Q: The target is gamma-soluble NSF attachment protein, and the sequence used may be only one domain of it. What does the protein do?

A: It belongs to the SNAP family, which helps recycle the SNARE complexes left behind by membrane fusion. The target chain reads:
Target: MAAQKINEGLEHLAKAEKYLKTGFLKWKPDYDSAASEYGKAAVAFKNAKQFEQAKDACLREAVAHENNRALFHAAKAYEQAGMMLKVSNTVSKWLWRYSELANS

Q: The binder is an antibody Fv, with a heavy chain (HC) and a light chain (LC), each numbered sequentially from its first residue. This is the first parent sequence:
Starting HC and LC: VH: QVQLVQSGAEVKKPGSSVKVSCRASGGTFSDYLLSWVRQAPGQGLEWMGGIGPESGSTHYAQKFQGRVTITADASTSTAYMELSSLRSEDTAVYYCARLTGYYDLFSGRYDRAMDYWGQGTLVTVSS VL: AIRMTQSPSSVSASVGDRVTITCRASQSIGYELAWYQQKPGKAPKLLIYSADRLASGVPSRFSGSGSGTDFTLTISSLQPEDFATYYCQQHSDGDLTFGPGTKVDIK

Predicted structure:
Amino acid sequence: MAAQKINEGLEHLAKAEKYLKTGFLKWKPDYDSAASEYGKAAVAFKNAKQFEQAKDACLREAVAHENNRALFHAAKAYEQAGMMLKVSNTVSKWLWRYSELANS
Amino acid sequence: QVQLVQSGAEVKKPGSSVKVSCRASGGTFSDYLLSWVRQAPGQGLEWMGGIGPESGSTHYAQKFQGRVTITADASTSTAYMELSSLRSEDTAVYYCARLTGYYDLFSGRYDRAMDYWGQGTLVTVSS
Amino acid sequence: AIRMTQSPSSVSASVGDRVTITCRASQSIGYELAWYQQKPGKAPKLLIYSADRLASGVPSRFSGSGSGTDFTLTISSLQPEDFATYYCQQHSDGDLTFGPGTKVDIK
């Protein structure tokens, strides 16, 4: 059900946020585990046809991979975010154009 | 609504110990870090140390290392601070405070500010 | 541990005045600085976190700025309820040290 899949996506976002927490000593966040949970959230939101939330989760996954220096996985996650934007009509056209300008 | 309720005022003799409690309600105890901060009369704020209640991991300010012990009991949502070998200059109000340890992925900023404070516990050390 | 200083130690001001308080860290702390307000007999209240972000429920006349070692708290138009002591606090390393405080008194 769409509502059940939305709740699943939210649970994975919360898990990812926990992997990014630090204690009193600054420990390196667990970017790899956070990226994995963001990826799972993206799939859940996509399956619920929540493409804006799926796009956001893909972007969070990509940033987590970048911070982990896993640039190949980061690129794949950015590509998935772009695919979510393409499914979203008018918004994807403007965001795609902005992304091209920002990368020039 | 998050609330931190501390134990009552205490009067102690030099050389003794004091244990102050801090009970958290209105939130998930394991999601936060807890800190202890003291303030002597007419003086500024002084951080003593803190604990991650879920992990049990502690960190103490250098000044208090060896004299302070911070513990937590997740089953009762209560943290404790024990200060030993008390002296008159330990007379102060002792606060517990909550912080999240939250990391904002996009900005790269950590949020470890103390957003909720207990009411304070006056500890008086006199002969 | 990172040492924090504040300037001035006290200021006398009138309602409606713009008040500026500065805080300096002994080493770079990026944006990891908070500001607190404390009134006599009360626990401190968080005003600003991460140098420039306003805490929930705090009036917009309060603002924070700075990064690295030099930080500023500004009260754009002082109100009667703003007479208090203000503390900065770094949250960059394991020790969470406070500045010595700045007392804002009525002129």
Where does it sit on the target?

A: It sits on a loop and the helices beside it. Target F24, on the loop, is surrounded by HC L33, W47, H59 and L99 and by LC L96. HC R112 hydrogen-bonds through its side chain to the backbone of target G23 and F24, while the backbones of HC G101 and target T22 pair. On the helical side, HC Y103, L105 and F106 cover target L20, Y31, Y38, R60 and V63. LC E32 forms a salt bridge with target K26. All structures and binding effects here are computed predictions; nothing has been measured.

Q: Start in CDR-H3, with the swap F106M. How does that variant do?

A: It is expected to be a stronger binder, and it becomes the parent sequence. F106 rests on target L59, R60 and V63; M106 keeps only R60 and V63, and HC Y103 loses its hydrogen bond to target Y31. The contacts don't explain the gain, though methionine's flexibility may suit this surface.

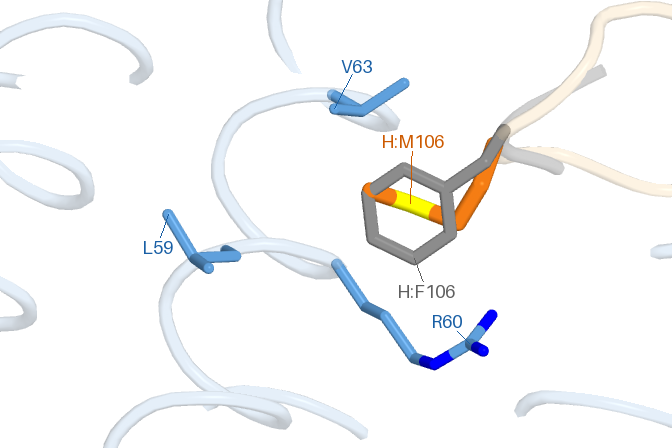
HC F106M with target L59, R60 and V63; the old side chain is gray, the new one orange and the target's residues blue. Dashes in these pictures mark polar contacts in a single prediction; only those that persist from model to model count as bonds in the text.

Q: What about Y103A and R112G together, both in CDR-H3?

A: This pair is predicted to be very harmful, so the parent sequence stays. Y103 lies against target L20, P29 and Y31, and R112 bonds to the G23 and F24 backbone while covering K26. The model finds no trustworthy pose for the variant. Both swaps remove most of a side chain, which probably costs contact, but the pair can't be split.

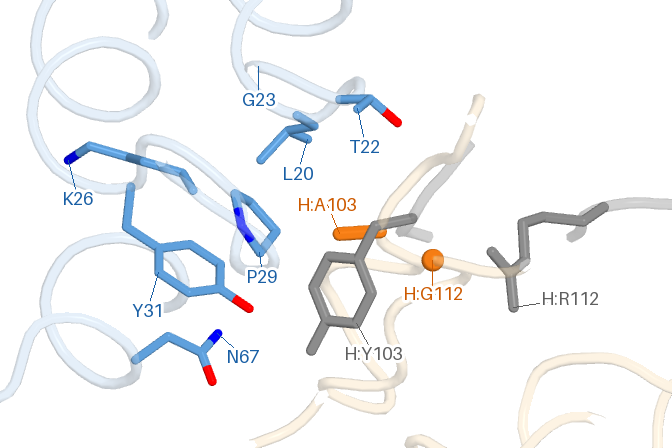
HC Y103A and R112G, with target L20, T22, G23, K26, P29, Y31 and N67.

Q: And G50N in CDR-H2 with L99F in CDR-H3?

A: Expected to be a far weaker binder; the parent sequence is kept. G50 only grazes target F24, whereas L99 sits firmly against it. With both changed, no reliable pose emerges. Asparagine may crowd a spot where glycine has no side chain, but this variant can't say which swap does the damage.

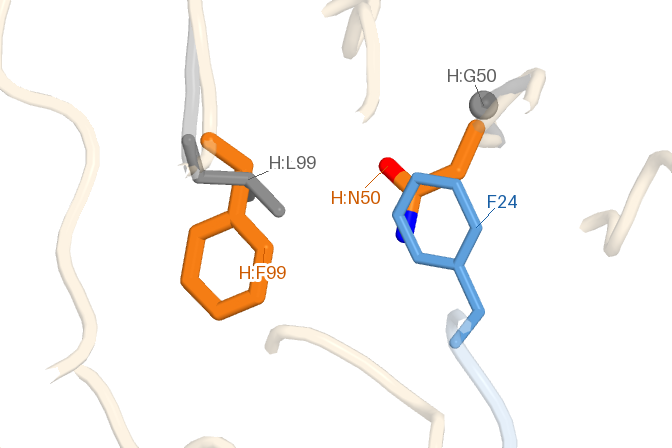
HC L99F and G50N beside target F24, with the variant laid onto the earlier design's pose.

Q: Take S35G alone, in CDR-H1.

A: It is predicted to be harmful, and the parent sequence stands. S35 has only marginal contact with target F24, and G35 has none that lasts. The larger changes are elsewhere: LC D93 lets go of K26, LC L96 leaves F24, and HC Y103 gains a hydrogen bond to N67. Glycine's extra backbone freedom may loosen the binder here.

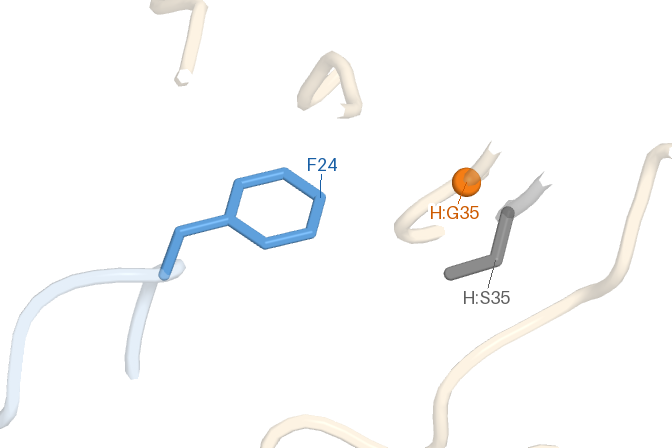
HC S35G near target F24.

Q: Now three HC swaps: L33T in CDR-H1, S57T in CDR-H2 and M106Y in CDR-H3.

A: The triple is expected to bind far more weakly, so it is not carried forward. L33 covers target G23 and F24, M106 covers R60 and V63, and S57 has no steady contact. The variant has no dependable pose to compare. Tyrosine's rigid bulk may fit poorly at 106, but the blame can't be assigned.

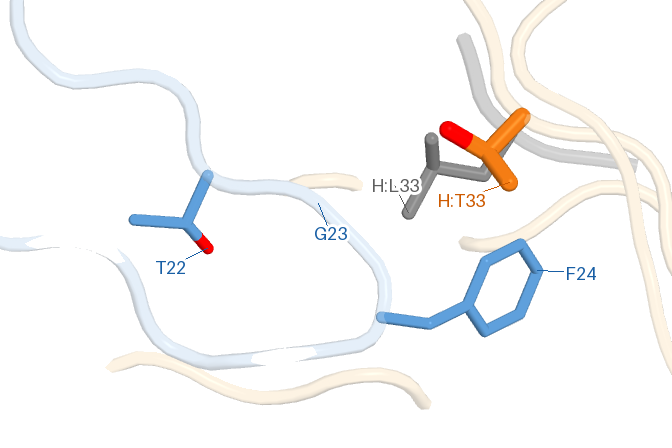
HC L33T with target T22, G23 and F24, the variant laid onto the earlier design's pose.

Q: How does CDR-H1 take L33I plus L34W?

A: Badly: the variant is predicted to be very harmful, and the parent sequence remains. L33 lies on target G23 and F24, while L34 just reaches F24. The modelled complex loses its definition once both change. Tryptophan's size at 34 is a plausible problem, though L33I is not cleared.

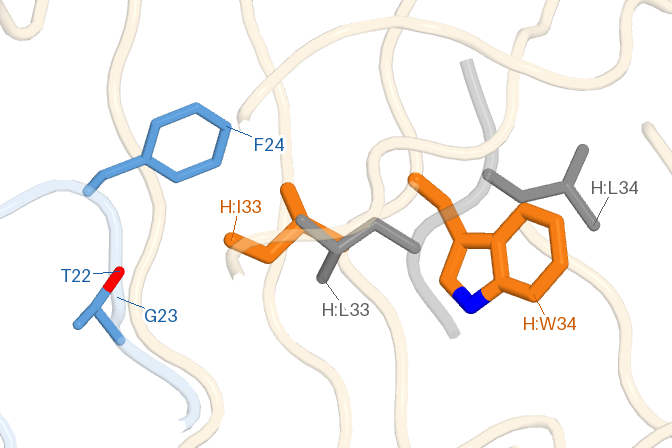
HC L33I and L34W with target T22, G23 and F24.

Q: Y103W changes one aromatic residue for another in CDR-H3. What happens?

A: It is expected to be a far weaker binder, and here a single swap is responsible. The parent sequence keeps Y103, which nestles against target L20, P29 and Y31. W103 yields no pose worth trusting. Tryptophan is larger than tyrosine, so the likely trouble is size.

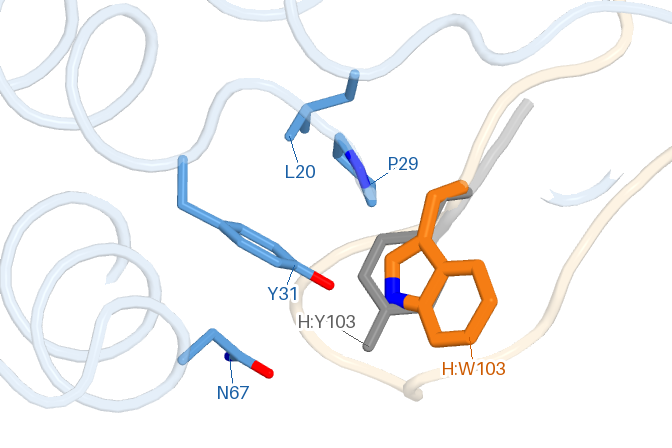
HC Y103W with target L20, P29, Y31 and N67.

Q: Three CDR-H1 swaps come together next: D31E, Y32S and L34A.

A: The set is predicted to be harmless, with no real change in binding, and the parent sequence is retained. D31 has a salt bridge to target K18 and a backbone hydrogen bond to K21. E31 has the same negative charge and keeps the salt bridge, which may be why little changes. S32 drops a faint contact with K21, and A34 still skims F24. Elsewhere, HC Y103 gains a hydrogen bond to N67 and R112 comes off K26.

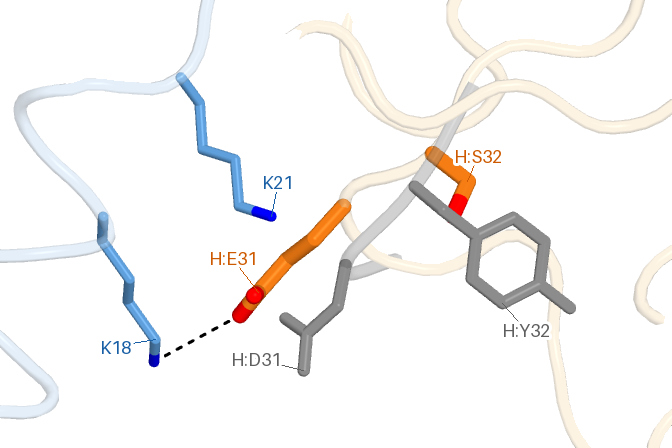
HC D31E and Y32S with target K18 and K21.

Q: What of HC I51L, in CDR-H2, with LC D93V, in CDR-L3?

A: It is probably a weaker binder, though the prediction is not firm; the parent sequence stays. HC residue 51 has the same slight contact with target F24 either way. LC D93 covers K26 and hydrogen-bonds through its side chain to that residue's backbone, and V93 has no steady contact. Valine's side chain can't form that bond, a possible reason, but the swaps were not tested apart.

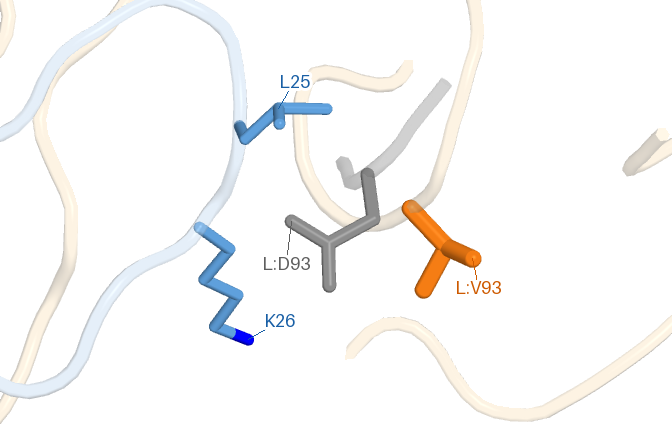
LC D93V with target L25 and K26.

Q: And L33T with L34D, again in CDR-H1?

A: This variant is expected to be a weaker binder and is set aside. T33 still covers target F24 but no longer G23, and D34 loses the light contact L34 had with F24. HC Y102 newly reaches L20, and Y103 gains a hydrogen bond to N67, without rescuing the result. A negative charge at 34, close to greasy F24, may be unwelcome, but L33T could share the cost.

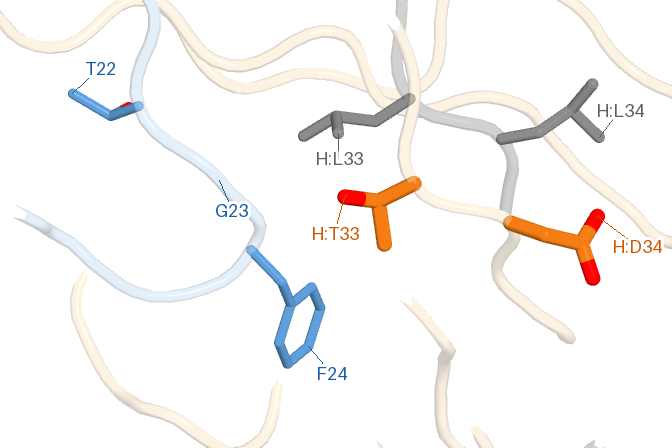
HC L33T and L34D with target T22, G23 and F24.

Q: Consider G101E by itself, in CDR-H3.

A: It is predicted to be very harmful, and the parent sequence is unchanged. G101 meets target T22 backbone to backbone. With E101 the model no longer commits to a pose. Glutamate adds a bulky, charged side chain where there was none, and that probably disturbs the close approach.

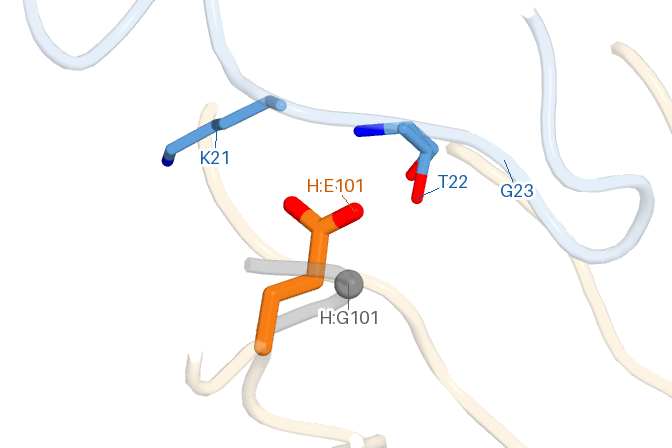
HC G101E with target K21, T22 and G23, the variant laid onto the earlier design's pose.

Q: What do HC L34M, HC Y110Q and LC S92D do as a set?

A: They are expected to make a weaker binder, so the parent sequence holds. Y110, in CDR-H3, lies on target T22 and K26; Q110 has only a hydrogen bond to T22. M34 still just meets F24, and LC D92 loses a faint contact with K26. LC E32 also loses its salt bridge to K26 and HC R112 its contact there, while Y103 gains a hydrogen bond to Y31. Losing the aromatic ring at 110 may matter, but three swaps changed at once.

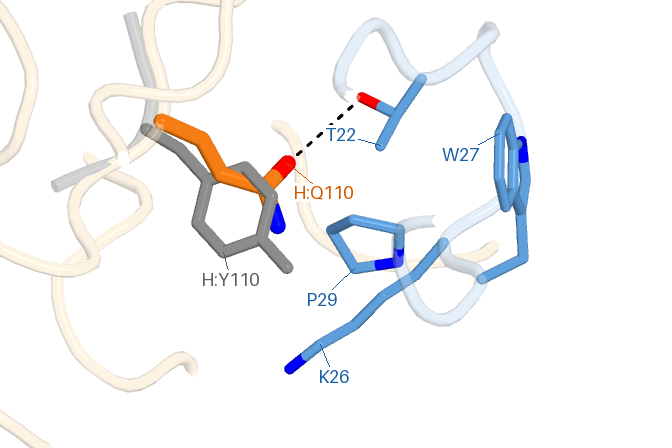
HC Y110Q with target T22, K26, W27 and P29.

Q: Next, L33W in CDR-H1 with Y103M and L105V in CDR-H3.

A: Predicted to be very harmful; nothing is carried forward. Before the change, L33 meets target G23 and F24, Y103 meets L20, P29 and Y31, and L105 fills in among L20, Y31, Y38, R60, V63 and A64. Afterward the pose is too uncertain to read. Valine is smaller than leucine and may fill less space at 105, but no swap can be singled out.

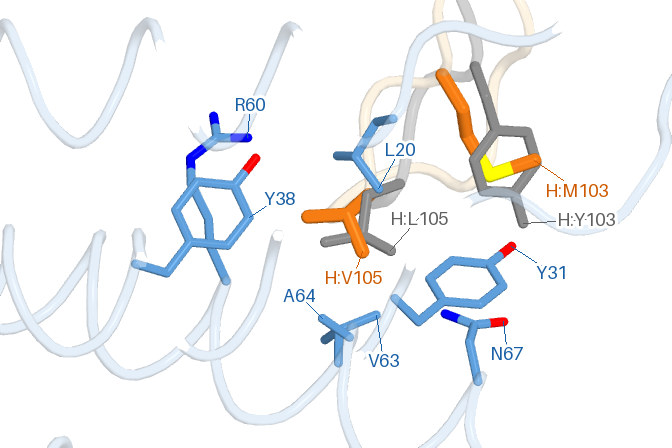
HC L105V and Y103M with target L20, Y31, Y38, R60, V63, A64 and N67.

Q: R112T is a lone swap in CDR-H3. Its effect?

A: It is expected to be a far weaker binder, and the parent sequence keeps R112. That arginine's side chain hydrogen-bonds to the backbone of target G23 and F24 and covers K26. The T112 model gives no pose to rely on. Threonine is much shorter, so it probably can't replace those contacts.

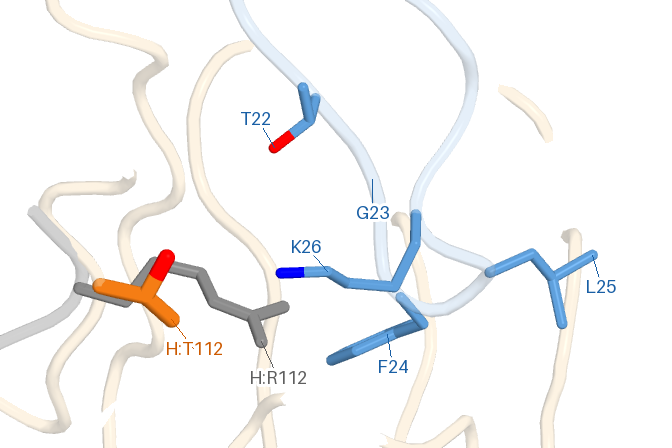
HC R112T with target T22, G23, F24, L25 and K26.

Q: Three HC swaps: L33D and L34F in CDR-H1, and L99F in CDR-H3.

A: Together they are expected to make a stronger binder, which becomes the parent sequence. D33 stays against target F24 and adds a side-chain hydrogen bond to its backbone, something leucine cannot do and a likely contributor. F34 touches F24 only lightly, and F99 covers it as L99 did. HC H59 loses F24 and LC D93 loses K26, so there are costs too. The swaps share the credit, and L99F is evidently tolerated in this setting.

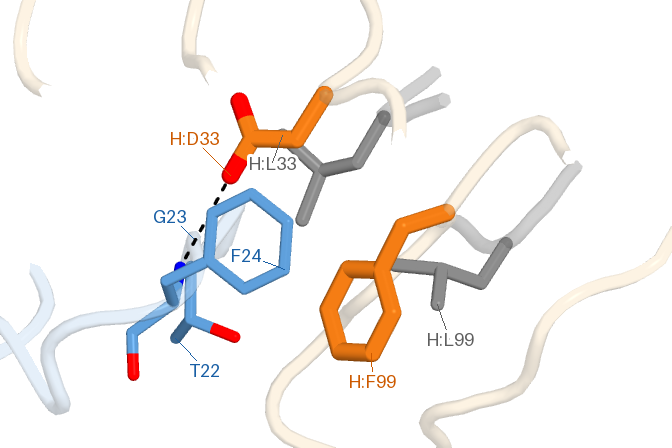
HC L33D and L99F with target T22, G23 and F24.

Q: On that parent sequence, what do F34I and Y103F do?

A: The pair is predicted to be helpful, and the variant becomes the parent sequence. I34 has the same light contact with target F24. F103 keeps its backbone pairing with L20 and its place on P29 and Y31, trading a hydrogen bond to N67 for packing against it. Phenylalanine simply lacks tyrosine's hydroxyl, so that bond seems dispensable here. Elsewhere, HC S57 reaches L25, F99 reaches W27 and Y102 bonds to E17, while D31 loses K21 and L105 loses L20 and Y31. Neither swap can claim the gain alone.

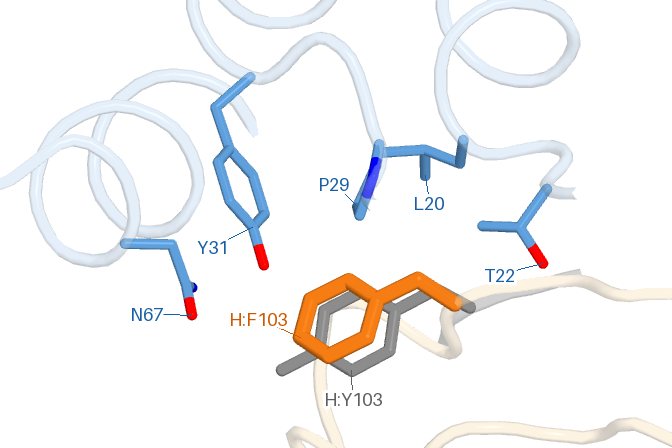
HC Y103F with target L20, T22, P29, Y31 and N67.

Q: And F103Y and L105I in HC with G94E in LC CDR-L3?

A: This variant is expected to be a weaker binder, so the parent sequence stays. Y103 regains the hydrogen bond to target N67 and touches L20, I105 also adds L20, and LC E94 settles on W27. Against that, HC M106 loses V63 and LC L96 loses F24. The contacts gained and lost don't clearly explain the drop, and the three swaps can't be separated.

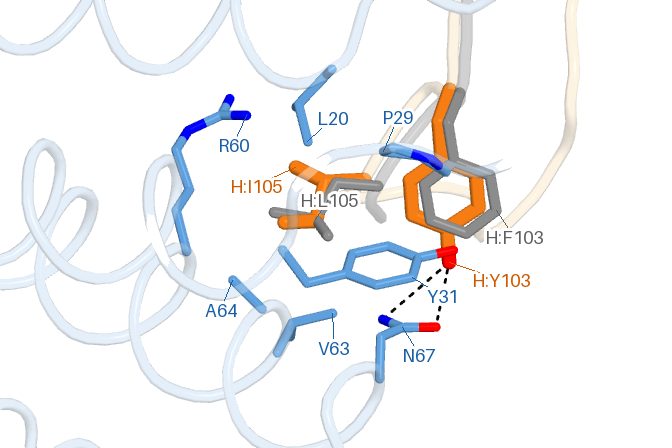
HC L105I and F103Y with target L20, P29, Y31, R60, V63, A64 and N67.

Q: Which sequence stands at the end?

A: The one carrying HC L33D, L34I, L99F, Y103F and F106M, with the LC unchanged. It is expected to be a far stronger binder than the starting design, although its modelled interface is only moderately certain.
Final HC and LC: VH: QVQLVQSGAEVKKPGSSVKVSCRASGGTFSDYDISWVRQAPGQGLEWMGGIGPESGSTHYAQKFQGRVTITADASTSTAYMELSSLRSEDTAVYYCARFTGYFDLMSGRYDRAMDYWGQGTLVTVSS VL: AIRMTQSPSSVSASVGDRVTITCRASQSIGYELAWYQQKPGKAPKLLIYSADRLASGVPSRFSGSGSGTDFTLTISSLQPEDFATYYCQQHSDGDLTFGPGTKVDIK

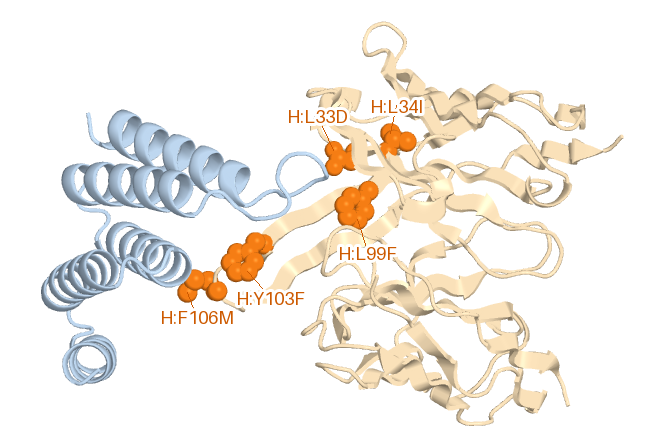
The whole final complex, target pale blue and binder pale orange, with side chains that differ from the start as orange spheres.

Q: So what does this target want from a binder?

A: The predictions favor surrounding target F24 while keeping a closely fitted CDR-H3. At HC 33, aspartate can bond to F24's backbone, though it was only tested with other swaps. At 99, phenylalanine covers F24 and W27 in the final model. Position 34 has little contact, and isoleucine serves there; tryptophan and aspartate appear only in weaker variants.

In CDR-H3, the clearest lessons come from single swaps. Position 101 favors glycine over glutamate, 112 needs arginine's long, bonding side chain rather than threonine, and 106 prefers methionine to phenylalanine. Position 103 suits an aromatic ring no larger than tyrosine: tryptophan alone is very harmful, and alanine and methionine fail in company. Phenylalanine is in the best design, but its edge over tyrosine is not isolated. Leucine at 105 and tyrosine at 110 are sensible to keep, on less certain evidence.

Outside that loop, serine at 35 is favored over glycine, and 31 appears to accept either acid. What to avoid is bulk at 101 or 103, a shortened side chain at 112, and judging a variant by its number of contacts, since some gain contacts and are still predicted to bind more weakly.